Client: My target is a winged helix DNA-binding protein from Streptomyces: MQSTAGLSLSRAKVLQALAARGALHQAQLADALGQAQRSVTQIVEGLQRAGLVTRTGDTEDRRRKTVSLTDKGRTTLAMAEQAGTHALRQLFGSLDPQQTASMEALLARLGTTLAR

My starting antibody Fv, numbered sequentially along each chain, is: VH: EVQLQESGPSLVKPSQTLSLTCSVTGDSVTSGPWSWIRKFPGNKLEYMGYIDPDGDAEYHPSLKSRISITRDTSKNQYYLQLNSVTTEDTATYYCASQETMVWGAGTTVTVSS VL: DIVLTQSPATLSVTPGDSVSLSCRASQSIIFYLHWYQQKSHESPRLLIKYAMIRLSGIPSRFSGSGSGTDFTLSINSVETEDFGMYFCQQNEDHLWTFGGGTKLEIK

A model of the two together, with the target as the first chain:
């Protein structure tokens, strides 16, 4: 599993969901990621200890609190995405247009398969 | 935009407890970690600890035996207590947002007989 | 236990000079390194966050670079308002640490 900018894949997926959808309750995160709530709870607790997310709201039930990105979380995600893009460019650098199109088609099919 | 303001005594006698207040405006004291930092004469900065959104605190190991960070959500304030002070605790004390790295104006505390 | 070592301790320069301030971490902090300016009787002012991101309102003569363990704050063409203390700070860990500072003073 690629650790980019100090992020595991599971942490990156949570940050990406928050970036795309805004603040979410943990149940909404579990649904968005297709993961068990217990697994998401552990990931969110780790992210909060790392300062990448915060939980807000006037409730004592942590699962009902809203999870949102911190500035550290947004910046970490941006850096991880930039590093990932750079690595792909270096790996697949000067491809001709035909090779690029073939690679893009392959990656699109692979992404669709993984999302299922 | 978040603003932080420290308040408390400017003079404390050795062996007493130093008590400081940070008033937070423009954000809730429950929304992010809030910290205390001090600057000694000679420009050395020391991170003292923070209180998290759940009200749990974590402290620098060198201070654990005598420090307490608490909050009052109804007043939107958080507090520093430092027990058994000595002249070595003379410093400018700052509160800060841990998430945004915004600091208060600071308050200078002298520990002297 | 992340120790930040700033060098030099003092820089004496004439306005218009360009300078570089160093901060070295005892272990990798990736890009979780921040630079502050503190003038006499003021609170620290965040200049650069995450090694290279200049905050809004900070003059473009300030820039940051580096990653891992070695970080640099550059000031192109120092102005009289720039004299003061400069600190680095890391937040890779939840308990921050600070460098010892660099004093930028007029020659």
């Amino acid at each position: 599993m690629q650790s980019t900018a100090g992020l595991s894949l599971s942490r990156a997926k949570v940050l990406q969901a928050l970036a795309a959808r805004g603040a979410l309750h943990q149940a909404q995160l579990a649904d968005a990621l297709g993961q068990a709530q217990r697994s998401v709870t552990q990931i969110v607790e780790g992210l909060q200890r790392a300062g990448l997310v915060t939980r807000t709201g006037d409730t004592e039930d942590r699962r009902r609190k809203t999870v949102s990105l911190t500035d550290k979380g947004r910046t970490t995600l941006a850096m991880a995405e930039q590093a990932g893009t750079h690595a792909l460019r270096q790996l697949f650098g000067s491809l001709d247009p035909q090779q690029t199109a073939s690679m893009e088609a392959l990656l699109a099919r692979l992404g669709t398969t993984l999302a299922r | 935009e978040v603003q932080l303001q420290e308040s408390g005594p400017s003079l404390v006698k050795p062996s007493q407890t130093l008590s400081l207040t940070c008033s937070v405006t423009g954000d809730s004291v429950t929304s992010g970690p809030w910290s205390w930092i001090r600057k000694f004469p000679g420009n050395k900065l020391e991170y003292m600890g923070y209180i998290d959104p759940d009200g749990d605190a974590e402290y620098h190991p060198s201070l654990k035996s005598r420090i307490s960070i608490t909050r009052d959500t109804s007043k939107n304030q958080y507090y520093l207590q430092l027990n058994s002070v000595t002249t070595e605790d003379t410093a400018t004390y700052y509160c800060a947002s841990q998430e945004t790295m915004v600091w208060g104006a600071g308050t200078t505390v002298t520990v002297s007989s | 236990d992340i120790v930040l070592t700033q060098s030099p301790a003092t820089l004496s320069v004439t306005p218009g000079d360009s300078v570089s301030l160093s901060c070295r971490a005892s272990q990798s902090i990736i890009f979780y390194l921040h630079w502050y300016q503190q003038k006499s009787h003021e609170s620290p002012r965040l200049l650069i966050k995450y090694a290279m991101i200049r905050l809004s309102g900070i003059p473009s003569r300030f820039s940051g670079s580096g990653s891992g363990t070695d970080f640099t704050l550059s000031i192109n063409s120092v102005e009289t308002e720039d004299f003061g203390m400069y600190f680095c700070q890391q937040n890779e860990d939840h308990l921050w640490t600070f460098g010892g500072g660099t004093k930028l003073e007029i020659k």

Consultant: Every structure and binding effect I describe is a computed prediction, not a laboratory measurement.

Client: Does heavy Asp56Ser + light Tyr50Pro sacrifice binding strength?

Consultant: Yes, predicted strength falls sharply, and no reliable pose emerges. Light Tyr50, in CDR-L2, rests against target Lys72 and Thr75 and hydrogen-bonds to the Lys72 backbone. Proline lacks both its reach and its hydroxyl. Heavy Asp56 only grazes target Arg62, so I mainly suspect the lost tyrosine.

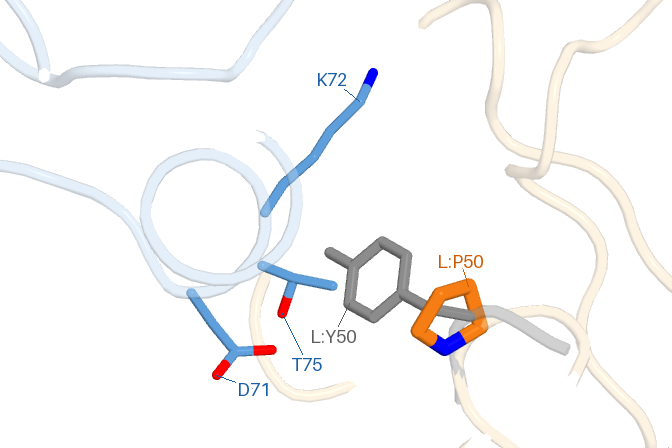
Light Tyr50Pro near target Asp71, Lys72 and Thr75, with the old side chain gray, the new one orange and target residues blue. Each close-up shows one of several predicted models, with close polar atoms joined by dashes; the description keeps to bonds found in a majority of the models.

Client: Does light Ile30Val + Phe31Asp + Tyr32Asn + Glu92Pro weaken binding?

Consultant: Yes, severely in the prediction, with no convincing placement. In CDR-L1, Ile30 contacts target Ala5, Phe31 covers target Ala5, Thr76 and Met79, and Tyr32 lies against target Lys72 while hydrogen-bonding to Thr76. Small polar residues probably cannot replace those two rings.

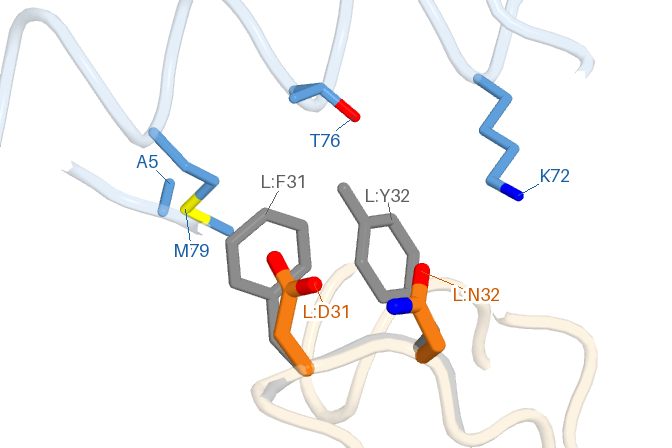
Light Phe31Asp + Tyr32Asn overlaid on the starting pose, with target Ala5, Lys72, Thr76 and Met79.

Client: What's the likely effect of heavy Ser31His + light Ile53Thr?

Consultant: Likely no real change. Heavy His31 settles against target Thr56, while light position 53 loses its faint touch on target Thr75 and Met79. Heavy Asp54 trades a salt bridge with target Arg62 for a hydrogen bond to Gln48. Gains and losses may cancel, and the starting design remains the incumbent, the best so far.

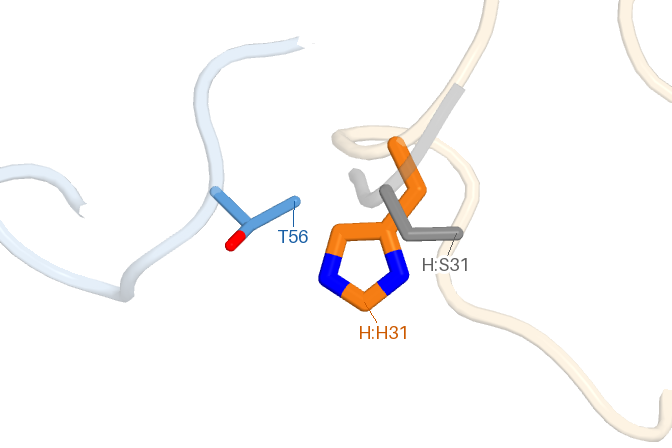
Heavy Ser31His beside target Thr56.

Client: Sort heavy Thr30Ile + light Lys49Asn + Tyr50Arg + Asn91Arg: stronger binder, weaker binder, or no change.

Consultant: A much weaker predicted binder, without a trustworthy pose. Light Lys49, a framework residue, normally forms a salt bridge with target Asp71, which neutral asparagine cannot do. Light Tyr50 and Asn91 both hydrogen-bond to target Lys72, and arginines there plausibly repel it. Heavy Thr30 has no steady contact to lose.

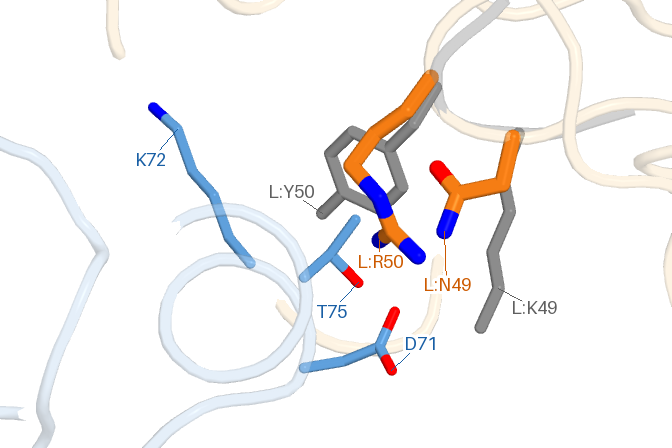
Light Tyr50Arg + Lys49Asn overlaid on the starting pose, with target Asp71, Lys72 and Thr75.

Client: What does heavy Gly32His + light Glu92Val do to the strength of the complex?

Consultant: It strengthens it greatly in the model, and this mutant becomes the incumbent. Heavy His32, in CDR-H1, brushes target Thr54, where glycine made no steady contact. Light position 92, in CDR-L3, goes from grazing target Lys72 to bonding with it through its own backbone. Heavy Glu99 gains a salt bridge with target Arg74, and light His94 a hydrogen bond to the target Gln48 backbone, although heavy Asp54 lets go of target Arg62. The whole Fv may be seated better, but I cannot credit either mutation alone.

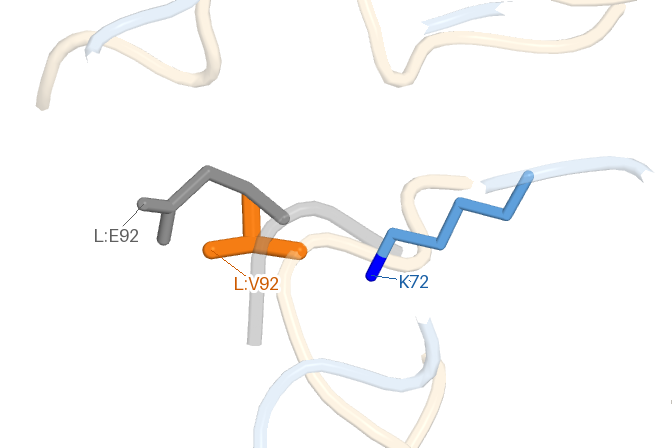
Light Glu92Val beside target Lys72.

Client: Is light Tyr32Trp + Tyr50His worth synthesizing for tighter binding?

Consultant: No, it is predicted to bind far worse, with no dependable pose. Both replacements are aromatic, but tryptophan is bulkier, histidine is shorter, and neither has a hydroxyl. The tyrosines' hydrogen bonds to target Thr76 and the Lys72 backbone may need precise geometry.

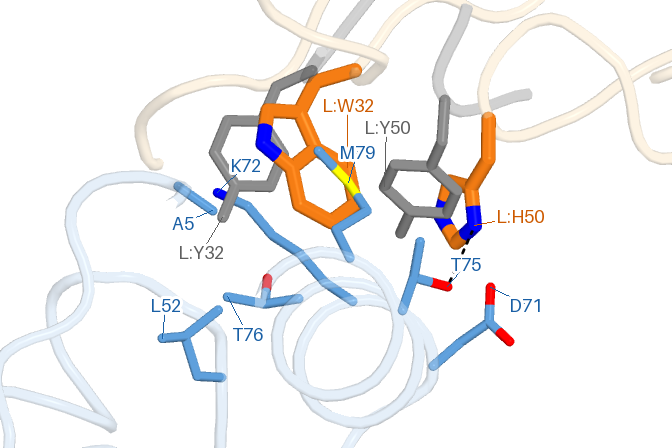
Light Tyr32Trp + Tyr50His near target Lys72, Thr75 and Thr76.

Client: Does light Ile30Leu + Met52Asn + Val92Glu + His94Met sacrifice binding strength?

Consultant: No, predicted strength improves, giving a new incumbent. The contacts explain little, because most loosen: light Leu30 only skims target Ala5 and Gly6, light Asn52 skims target Met79, and light Met94 gives up histidine's bond to target Gln48 and its packing with Arg49. Heavy Pro53 does gain packing against target Thr54. Light Glu92 keeps the backbone bond to target Lys72, so that bond does not need valine.

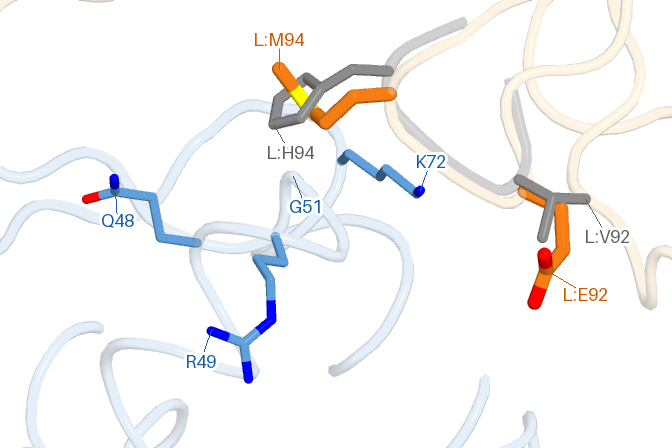
Light His94Met + Val92Glu near target Gln48, Arg49, Gly51 and Lys72.

Client: Does heavy His32Gly + Glu99Gln weaken binding?

Consultant: Yes, the model says it does. Heavy Gln99, in CDR-H3, still leans on target Thr70, but loses the Arg74 salt bridge and the hydrogen bond to the Asp71 backbone. Heavy Gly32 no longer reaches target Thr54, and heavy Pro53 slips off it too. Either mutation could be responsible.

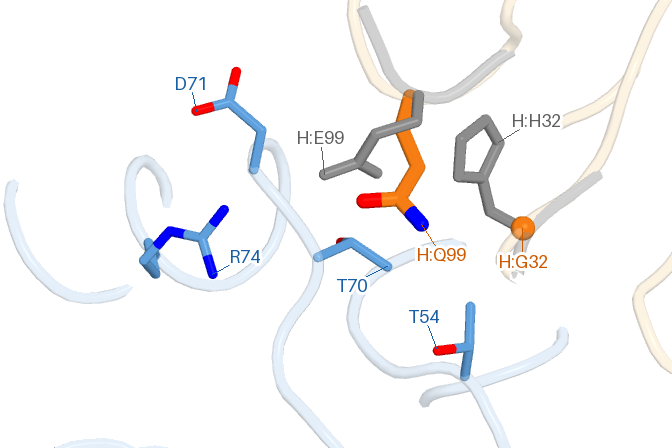
Heavy Glu99Gln + His32Gly near target Thr54, Thr70, Asp71 and Arg74.

Client: What's the likely effect of heavy Glu99Asn + light Ile53Leu?

Consultant: Likely no real change, so the incumbent stays. Heavy Asn99 also loses the target Arg74 salt bridge, but keeps the Thr70 contact and the Asp71 backbone bond. Light Leu53 fits more closely against target Met79. Unless that compensates, the bridge looks dispensable, pointing to the backbone bond or heavy His32 for the previous loss.

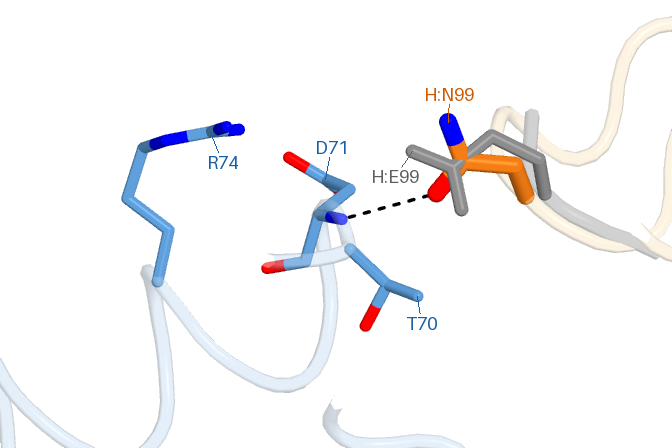
Heavy Glu99Asn near target Thr70, Asp71 and Arg74.

Client: Where does light Leu30Glu + Tyr32Gln + Tyr50Asn + Glu92Lys fall: stronger, weaker, or unchanged?

Consultant: Far weaker by prediction, with no credible arrangement. Amides can hydrogen-bond, but lack the broad rings the tyrosines lay against target Lys72. Light Lys92 also brings positive charge near that lysine, a possible further cost.

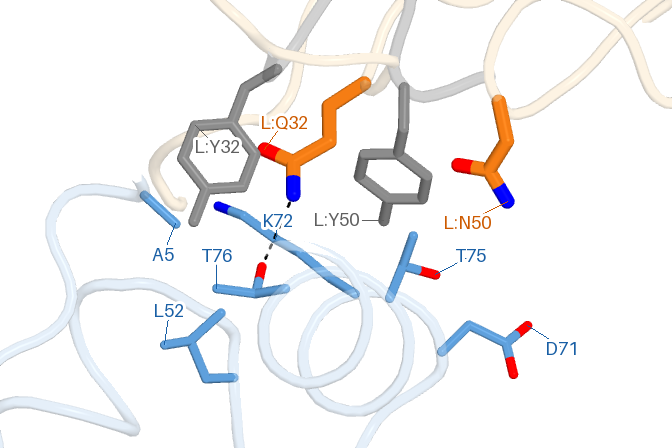
Light Tyr32Gln + Tyr50Asn near target Lys72, Thr75 and Thr76.

Client: What does heavy Asp52Arg + Pro53Val + light Leu30Met + Glu92Thr do to the complex?

Consultant: It is predicted to weaken it. In CDR-H2, Val53 merely grazes target Thr54 and Thr56, where proline sat snugly, and heavy Asp54 loses its salt bridge with target Lys65. Heavy Arg52 only brushes target Gln48, as aspartate did. Light Met30 loses contact, while light Thr92 retains its backbone bond. I suspect the altered heavy loop.

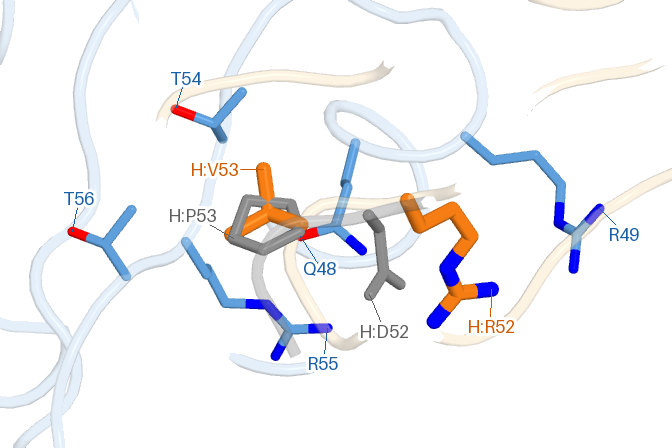
Heavy Pro53Val + Asp52Arg near target Gln48, Thr54, Arg55 and Thr56.

Client: Is light Leu30Val + Tyr32Arg + Tyr50Phe + Asp93Asn worth making for tighter binding?

Consultant: No, expected binding is much worse, and the pose is unresolved. Light Phe50 lacks the hydroxyl that presumably bonds to the target Lys72 backbone, and light Arg32 would put like charge beside that lysine. Light Leu30 and Asp93 make only marginal contacts, so they are lesser suspects.

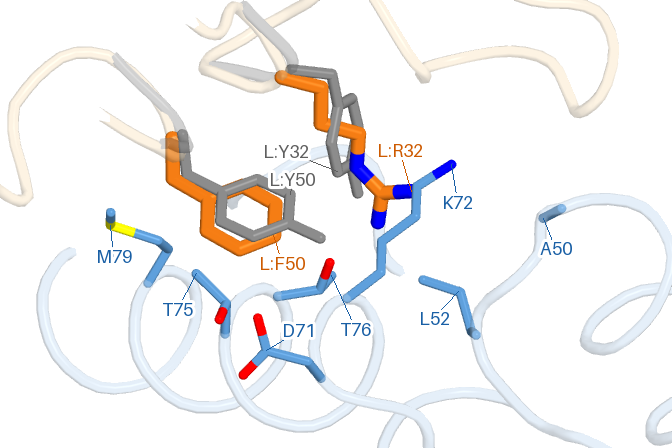
Light Tyr32Arg + Tyr50Phe overlaid on the incumbent's pose, near target Lys72, Thr75 and Thr76.

Client: Does heavy Ser31Ile + light Asn52Asp + Glu92Pro + Met94Ala sacrifice strength?

Consultant: Yes, predicted strength drops. Light Pro92 loses the backbone bond to target Lys72, perhaps by reshaping the loop, and heavy Pro53 comes off target Thr56. The other three positions remain glancing contacts. New bonds from light Asp93 to target Lys72 and heavy Asp54 to target Arg55 apparently fail to compensate.

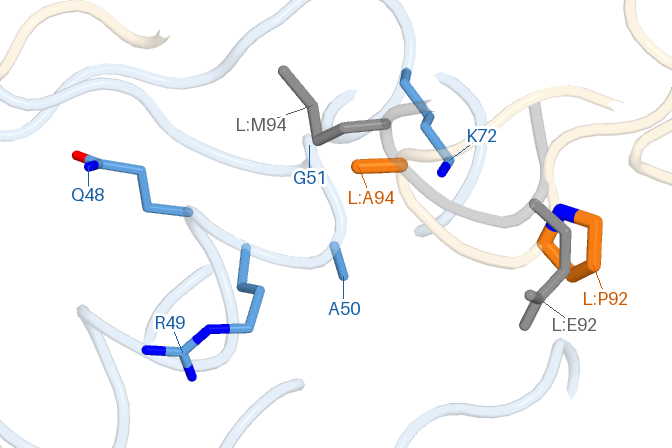
Light Met94Ala + Glu92Pro near target Arg49, Ala50 and Lys72.

Client: Does heavy Ser31Thr + His32Leu + Glu99Pro + light Leu30His weaken binding?

Consultant: Yes, heavily in the model. Heavy Pro99 keeps the target Thr70 contact but bonds to neither Asp71 nor Arg74. Heavy Leu32 leaves target Thr54, and light Tyr50 loses its bond to the target Lys72 backbone. Light His30 nestles against target Thr4, Ala5 and Gly6, but contact with that terminal stretch seems a poor exchange.

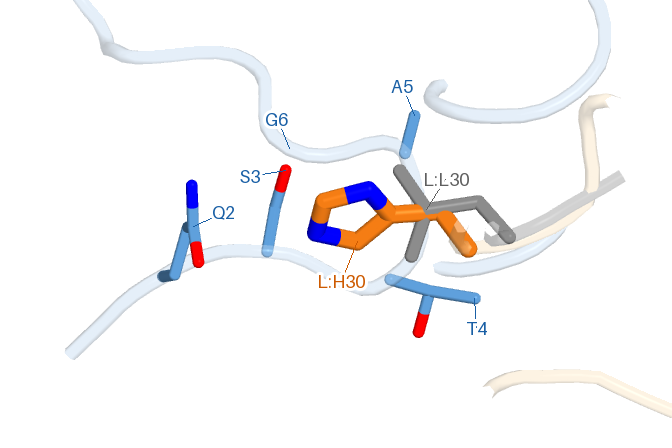
Light Leu30His near target Thr4, Ala5 and Gly6.

Client: What's the likely effect of heavy Ser31Phe + light Asn52His?

Consultant: Likely little change, and the incumbent stands. Despite its size, heavy Phe31 only skims target Thr54 and Thr56, as serine did. Light His52 makes firmer contact with target Met79, while heavy Pro53 loses target Thr54. Both mutated positions seem tolerant.

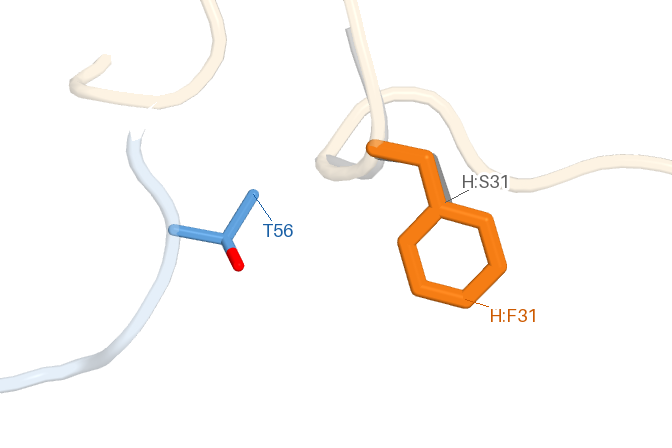
Heavy Ser31Phe beside target Thr56.

Client: Sort light Phe31Tyr + Tyr32Arg: stronger, weaker, or no change.

Consultant: A far weaker predicted binder. Light Arg32 preserves the target Lys72 packing and Thr76 hydrogen bond, but puts two positive charges close together, which probably costs binding. Light Tyr31 holds target Met79 yet loses Ala5 and Thr76, and heavy Pro53 loses both its threonine partners.

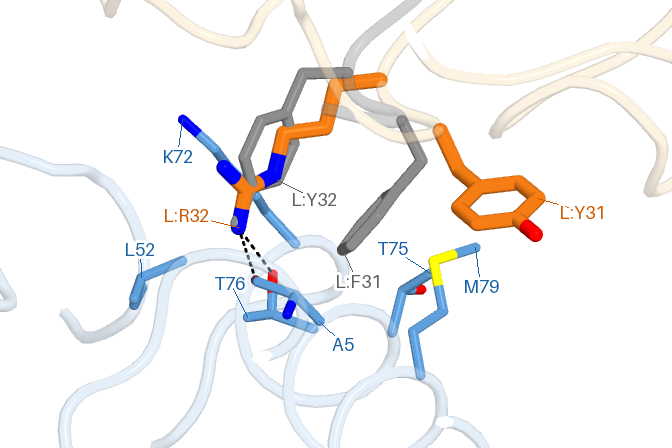
Light Tyr32Arg + Phe31Tyr near target Ala5, Lys72, Thr76 and Met79.

Client: Which design comes out best?

Consultant: The incumbent carrying heavy Gly32His + light Ile30Leu + Met52Asn + His94Met, with light Glu92 restored. It is predicted to bind far better than the start, with moderate confidence in the interface. Its sequence is: VH: EVQLQESGPSLVKPSQTLSLTCSVTGDSVTSHPWSWIRKFPGNKLEYMGYIDPDGDAEYHPSLKSRISITRDTSKNQYYLQLNSVTTEDTATYYCASQETMVWGAGTTVTVSS VL: DIVLTQSPATLSVTPGDSVSLSCRASQSILFYLHWYQQKSHESPRLLIKYANIRLSGIPSRFSGSGSGTDFTLSINSVETEDFGMYFCQQNEDMLWTFGGGTKLEIK

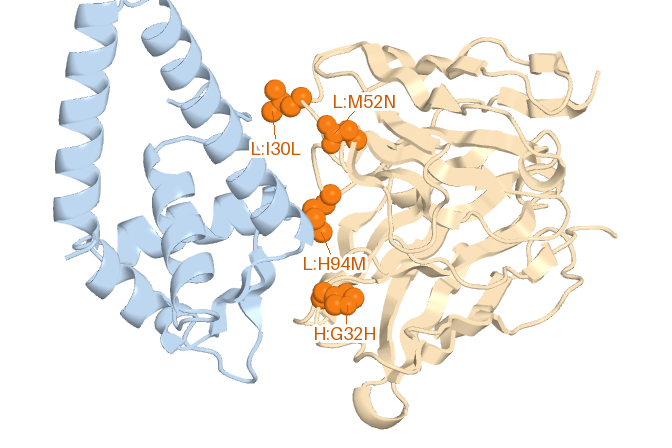
The final complex, with the target pale blue, the binder pale orange and side chains differing from the start as orange spheres.

Client: What does this target want from a binder?

Consultant: The predictions favor a close grip on the target helix from Asp71 to Met79, centered on Lys72. Keep light Tyr32 and Tyr50 for their rings and hydrogen bonds, light Phe31 for nonpolar cover, light Lys49 opposite target Asp71, and the backbone bonds from light positions 91 and 92 to target Lys72.

On the heavy chain, they favor His32 and Pro53 against the target strand at Thr54 and Thr56, acidic Asp54 facing target Lys65, and glutamate or asparagine at 99 to bond with the target Asp71 backbone. Heavy 31 and light 52 and 53 allow more variety.

Avoid replacing those light-chain aromatics, adding positive charge near target Lys72, or placing proline at light 92 or heavy 99. Every mutant combines mutations, so these individual preferences remain inferences.